# Nanobody variants against a Fis family transcriptional regulator

Target, a Fis family transcriptional regulator from Gammaproteobacteria: MRKTDKKIDKQICEVLTDVCEAALTKNSGFQWLTHLVNYSSFPRSLKVICIFDTNENLENFKTNNGHLEFNATIQKALAGIGISINNAQISYDTEENCDKANGGKWAARFANITA

Starting nanobody, numbered sequentially along its chain: EVQLVESGGGLVQPGGSLRLSCAASGRTFSDNIMAWYRQAPGKGRELVAGIDTDGVILYADSVKGRFTISRDNAKNTLYLQMNSLRPEDTAVYYCAATDDGVGLTGLGNEKRVAYWGQGTLVTVSS

Folding the sequences together gives this model.
């Protein structure tokens, strides 16, 4: 990873960690989020993945349009450091699905996304 | 599995310095994202600093400019240099390591930490 990519990655981590901490206090079922990126095709390769505990809680969150508001929050935070992403670059997943399909191994599950 | 043992805590006056160490054993240390968390009396555990396998570093706003996280992969040791200590830094400090796949941003939820140390107490008071 280049020195300039490390600086950008640090900025992304900083703003998304703030988003994550705020979301833990506001959104029932929300657990954590992360980002995946290939800096050779940045920013189009940037993906933000938001993790809920169960499929039921995620579905309730989406039914109440919480995901639209949360996408906007993430987009605004990244825009604050000069990074623009669209809704297709933000996705949602659950601990329940990772447990069932991947034995709880997020590295394995994320490899399918980046491939 | 990774085992983590913290050391270097103690009593220090405001404005003083301490260096915490975390000795890791077991799995390859260099493959883990490492972090320091702290828990003040009566409060929840909060992220202090994290460092990933590429050397990208994250600090909580409350410690930026005063604390420095570092790792020595040859010694399997994580460090936290704490300068300009304040009474609000008083806490039990925990060394932490992630399982694979979580990323630095995922440290925002402590439930994603796979391995915890036992903690070392830092007290900052006159």
């Amino acid at each position: 990873m280049r020195k300039t990519d490390k600086k950008i990655d640090k900025q992304i981590c900083e703003v998304l960690t703030d988003v994550c901490e705020a979301a833990l206090t506001k959104n029932s079922g929300f657990q954590w989020l992360t980002h995946l990126v290939n800096y050779s095709s940045f920013p189009r390769s940037l993906k933000v993945i938001c993790i809920f505990d169960t499929n039921e809680n995620l579905e309730n969150f989406k039914t109440n349009n919480g995901h639209l508001e949360f996408n906007a929050t993430i987009q605004k935070a990244l825009a604050g450091i000069g990074i623009s992403i669209n809704n297709a670059q933000i996705s949602y997943d659950t601990e329940e699905n990772c447990d069932k399909a991947n034995g709880g191994k997020w590295a394995a599950r994320f490899a399918n996304i980046t491939a | 599995e990774v085992q983590l043992v913290e050391s270097g805590g103690g009593l220090v006056q405001p404005g003083g310095s301490l260096r915490l160490s975390c000795a890791a054993s077991g799995r390859t240390f260099s493959d883990n994202i490492m972090a320091w968390y702290r828990q003040a009396p009566g409060k929840g555990r909060e992220l202090v600093a994290g460092i990933d396998t590429d050397g990208v570093i994250l600090y909580a706003d409350s410690v930026k400019g005063r604390f420095t996280i570092s790792r020595d992969n040859a010694k399997n040791t994580l460090y936290l240099q704490m300068n300009s200590l304040r009474p609000e830094d008083t806490a039990v400090y925990y060394c932490a390591a992630t399982d694979d796949g979580v990323g630095l941003t995922g440290l925002g939820n402590e439930k994603r930490v796979a391995y915890w140390g036992q903690g070392t107490l830092v007290t900052v008071s006159s």

All structures and binding outcomes here are computed predictions, not measurements.

1. Binder L58, in CDR2, rests against target E14 and T17, while T105, in CDR3, contacts target L16, L33 and T34 and hydrogen-bonds to H35. Does L58->H + T105->Y improve affinity? Prediction: No, expected affinity drops sharply. No reliable bound arrangement emerges. Tyrosine may be too bulky here, but neither edit can be blamed alone.

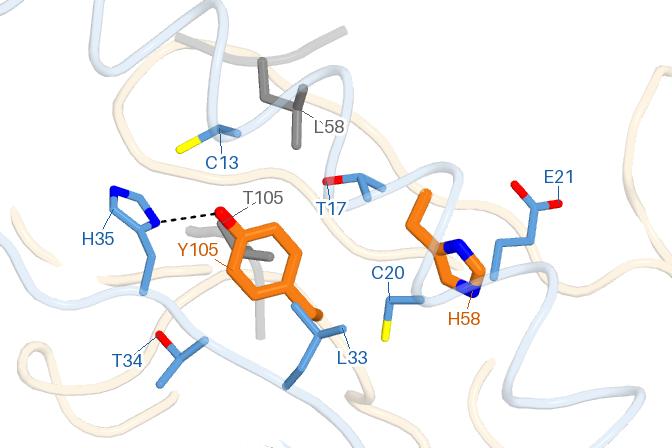
L58->H + T105->Y, with old side chains gray, new ones orange and target residues, including T17, L33 and H35, blue. The close-ups each come from a single predicted structure, whose polar contacts are dashed; the text follows the consensus of the predictions, so the two can differ.

2. Binder V56, in CDR2, touches target K6 and K10, and V102, in CDR3, meets target W32 and makes a backbone hydrogen bond to T34. How does V56->I + V102->I fare against the incumbent, still the starting design? Prediction: About equally, so it is not kept. I56 also reaches target D9, and I102 repeats valine's contacts.

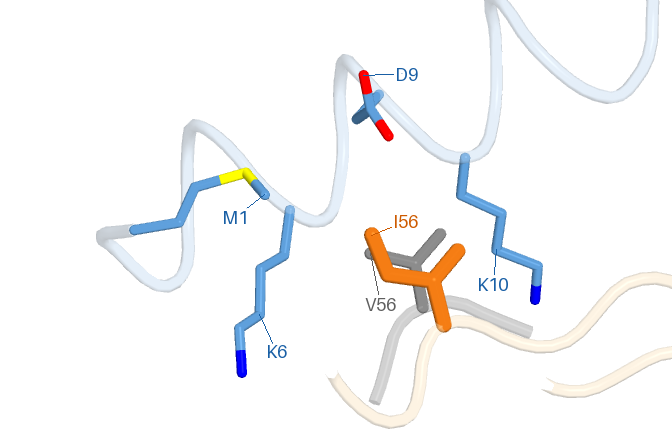
V56->I beside target M1, K6, D9 and K10.

3. Would V56->I alone, next to target K6 and K10, be a step backward? Prediction: No, more like standing still, and the incumbent stays. Isoleucine again reaches target D9, while binder K64 loses its salt bridge to target E14 and binder T105 leaves target T34. The extra carbon seems tolerated without helping.

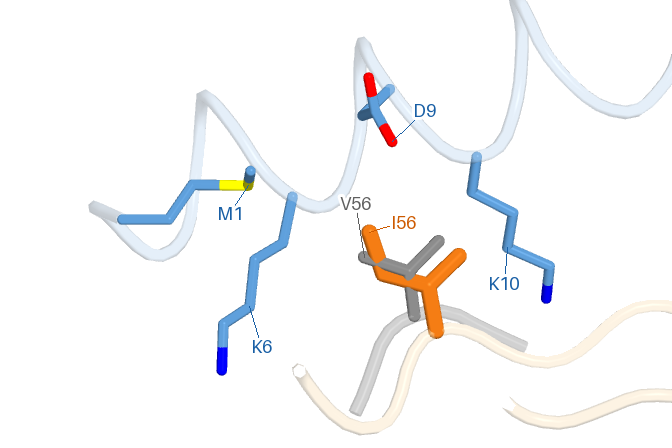
V56->I alone, with target M1, K6, D9 and K10.

4. L58->T, shortening the side chain that lies against target E14 and T17, would impair recognition. True? Prediction: True, modelled recognition suffers, and leucine stays. The mutant cannot be placed reliably, so contacts offer no explanation. This helix face may prefer leucine's nonpolar surface to threonine or histidine.

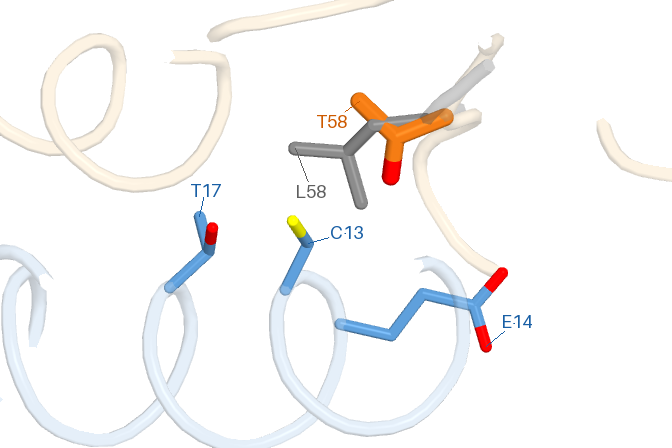
L58->T near target C13, E14 and T17.

5. Binder I57, in CDR2, only grazes target K10, and binder T105 contacts target L16, L33, T34 and H35. Does I57->T + T105->V strengthen, weaken or preserve binding? Prediction: It strengthens it greatly, by this estimate, and becomes the incumbent. T57 hydrogen-bonds to target K10 through backbone and side chain. V105 gives up target T34 and H35 and nestles against C13, L16 and L33, a nonpolar patch that plausibly suits a methyl better than a hydroxyl. Binder K64 loses its salt bridge and N109 its packing against target Q31. Either edit, or both, could drive the gain.

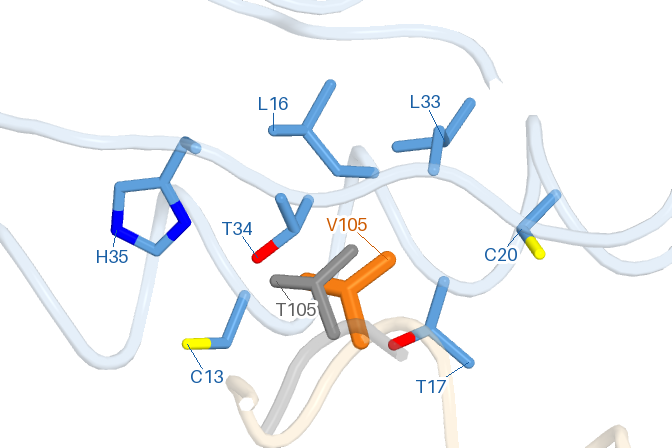
T105->V among target C13, L16, L33, T34 and H35.

6. Binder D100, in CDR3, just brushes target A107. Should we expect D100->Y to leave binding intact or change it? Prediction: Computed binding changes much for the worse, and the edit is dropped. No dependable complex is modelled, so crowding by the large ring is only a guess.

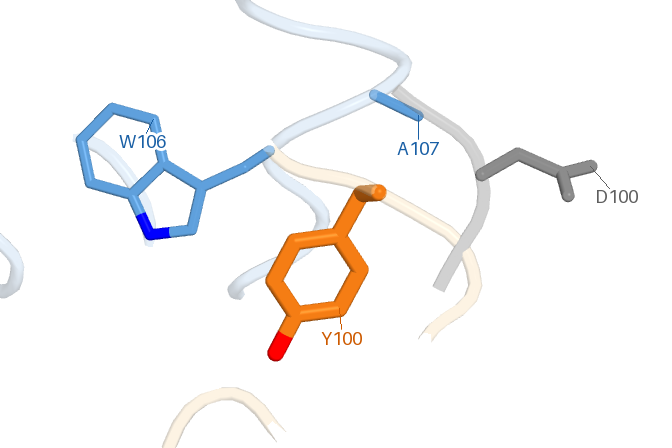
D100->Y laid onto the earlier design's pose, near target W106 and A107.

7. Binder K111, in CDR3, hardly meets target Q31. Does K111->L improve affinity? Prediction: No, expected affinity falls steeply, and lysine stays. The mutant has no trustworthy placement, and lysine's faint contact does not explain so large a loss.

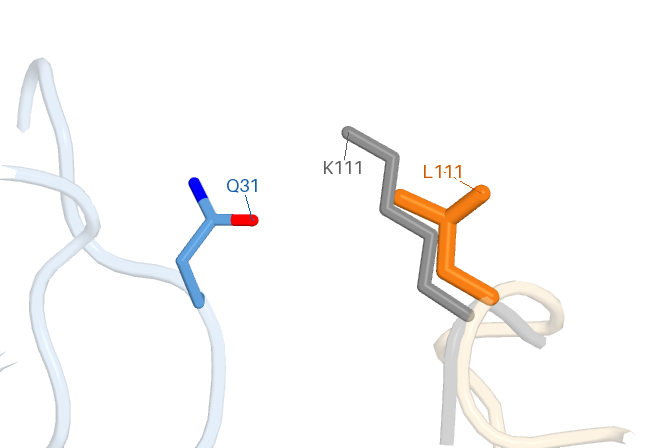
K111->L beside target Q31.

8. Binder G101, in CDR3, skims target A107. How does G101->A fare against the incumbent? Prediction: It fares better and is carried forward. Alanine settles against target W106 and A107, and binder N109 regains its packing against target Q31. The added methyl probably fills a small nonpolar gap, and may also steady the loop.

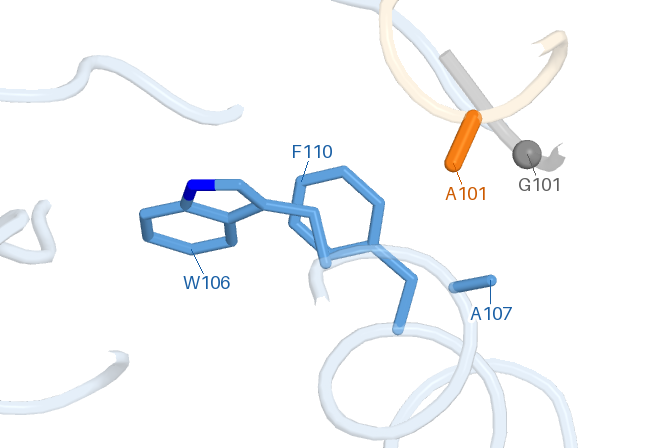
G101->A with target W106, A107 and F110.

9. Binder Y59, in CDR2, makes only glancing contact with target K10. Would Y59->N be a step backward? Prediction: No, it holds about level, and the incumbent remains. Asparagine makes no lasting target contact, which suggests that the ring contributes little to the interface.

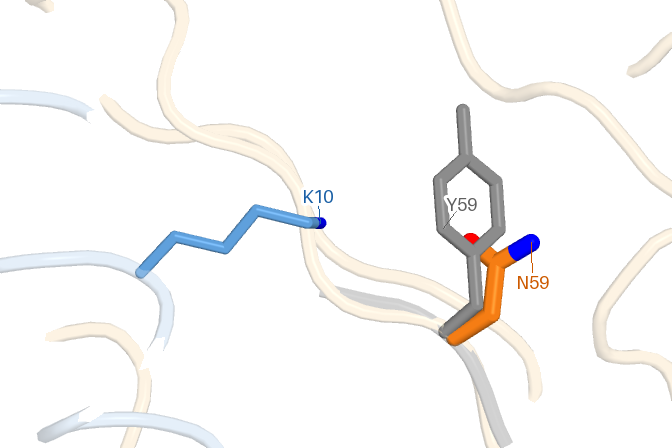
Y59->N near target K10.

10. Binder G108, in CDR3, scarcely reaches target L24. Is it true that G108->V would impair recognition? Prediction: Not true; modelled recognition improves, and this mutant takes over. Valine lies against target T17, C20 and E21, and binder V105 now reaches target C20. Covering this helix likely outweighs the contacts lost by binder L58 with target T17 and by binder N109 with target L24.

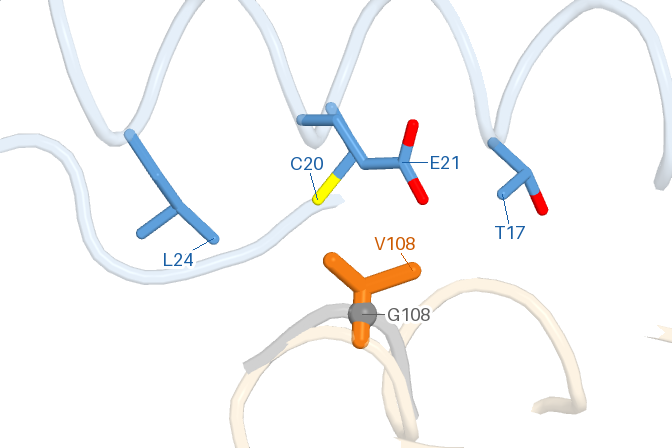
G108->V alongside target T17, C20, E21 and L24.

11. In the incumbent, V56 touches target K6, D9 and K10. Does V56->E strengthen, weaken or preserve binding? Prediction: It weakens it, by this estimate, so valine stays. Glutamate hydrogen-bonds to the backbone of target K10 but presses against the similarly charged D9, and binder D54 loses its hold on target M1 and K6. Repulsion is a likely cause, even though binder D52 no longer sits close to D9.

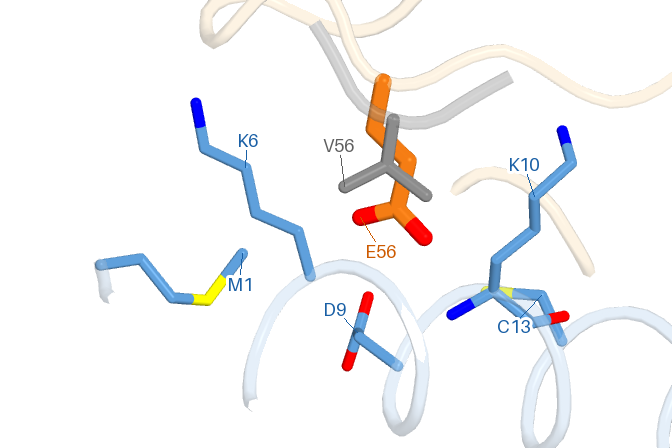
V56->E among target M1, K6, D9 and K10.

12. Binder D54, in CDR2, leans on target M1 and makes a backbone hydrogen bond to target K6. Should D54->E leave binding intact or change it? Prediction: Computed binding stays intact, and the edit is not adopted. Glutamate keeps the same contacts, presumably because a backbone bond depends little on side-chain length.

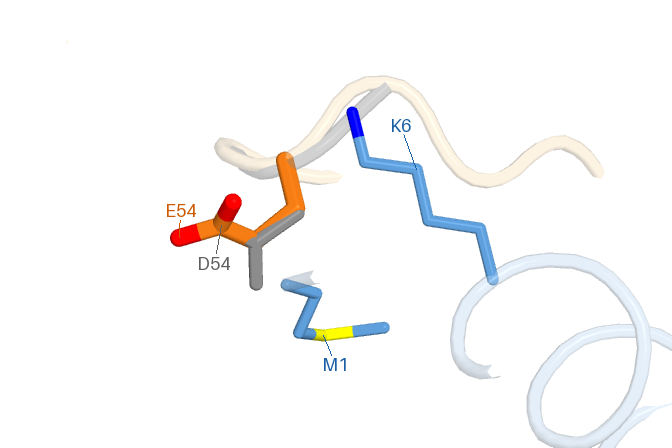
D54->E beside target M1 and K6.

13. Binder V102 makes a backbone hydrogen bond to target T34, and binder V108 covers target T17, C20 and E21. Does V102->L + V108->Y improve affinity? Prediction: No, expected affinity plunges, and both valines stay. No convincing complex emerges. Tyrosine may overfill the space that valine fits, but leucine could also be responsible.

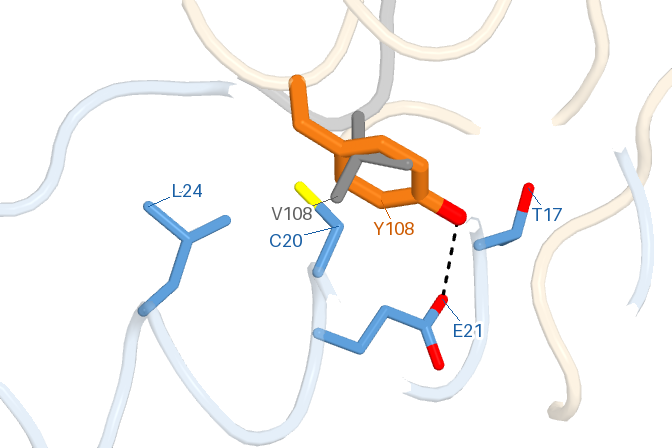
V108->Y with target T17, C20, E21 and L24.

14. How does V56->D, replacing the valine against target K6, D9 and K10, compare with the incumbent? Prediction: It fares far worse and is set aside. Aspartate loses valine's packing and puts negative charge near target D9. Binder T57 loses its hydrogen bonds to target K10, and binder D54 leaves target M1. As with glutamate, repulsion seems likely, here without compensating contacts from the new residue.

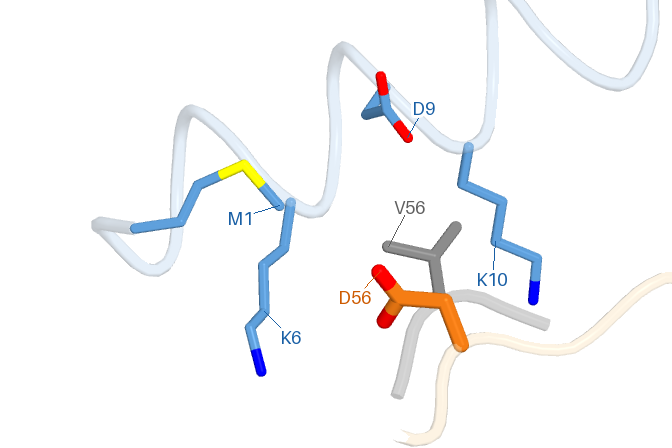
V56->D near target M1, K6, D9 and K10.

15. Binder D100 now has no consistent target contact. Would D100->P be a step backward? Prediction: No, more like marking time, and the incumbent stays. Proline makes no lasting contact either. The charge appears dispensable, so tyrosine's earlier trouble more likely reflects its size.

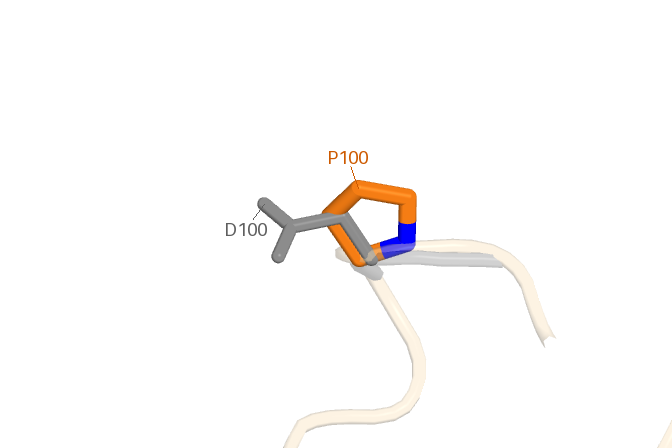
D100->P, with no target residue close enough to draw.

16. Binder R112, in CDR3, lies against target W32 and forms a salt bridge with target E95. R112->K would impair recognition. True? Prediction: Not true; modelled recognition stays steady, and arginine is retained. Lysine preserves both interactions, suggesting that a long, positive side chain is enough.

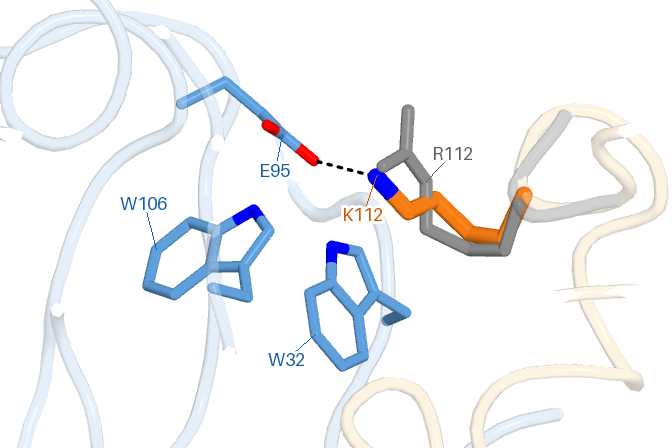
R112->K with target W32, E95 and W106.

The best design overall carries I57->T + G101->A + T105->V + G108->V and ranks far above the start, with a confidently predicted interface.

Its sequence: EVQLVESGGGLVQPGGSLRLSCAASGRTFSDNIMAWYRQAPGKGRELVAGIDTDGVTLYADSVKGRFTISRDNAKNTLYLQMNSLRPEDTAVYYCAATDDAVGLVGLVNEKRVAYWGQGTLVTVSS

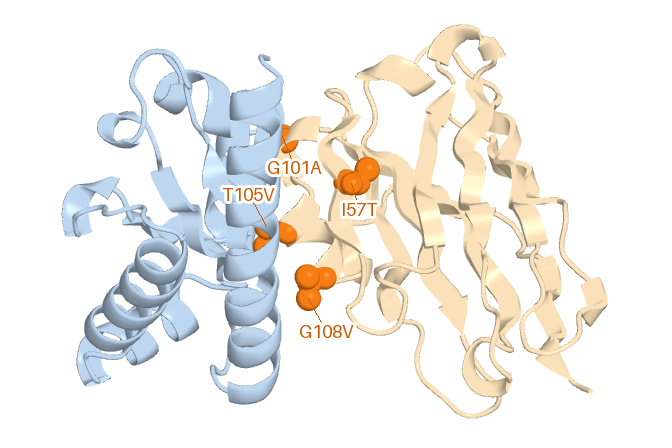
The whole final complex, with the target pale blue, the binder pale orange and side chains that differ from the start as orange spheres.

Against this target, the predictions favor compact nonpolar side chains in CDR3: alanine at 101 against target W106 and A107, valine at 108 against target T17, C20 and E21, and valine at 105 against target C13, L16, C20 and L33. In CDR2 they favor valine or isoleucine at 56, leucine at 58, and threonine at 57 hydrogen-bonding to target K10, although the edits at 57 and 105 are supported only as a pair.

Around these, the modelled interface keeps a positive residue at binder position 112 for target E95, and hydrogen bonds from binder positions 54, 102 and 109 to target K6, T34 and Q31, respectively. The predictions disfavor acidic residues at binder position 56, threonine at 58, tyrosine at 100 and leucine at 111. Tyrosine at 105 or 108 is also suspect, though each appears only alongside another edit.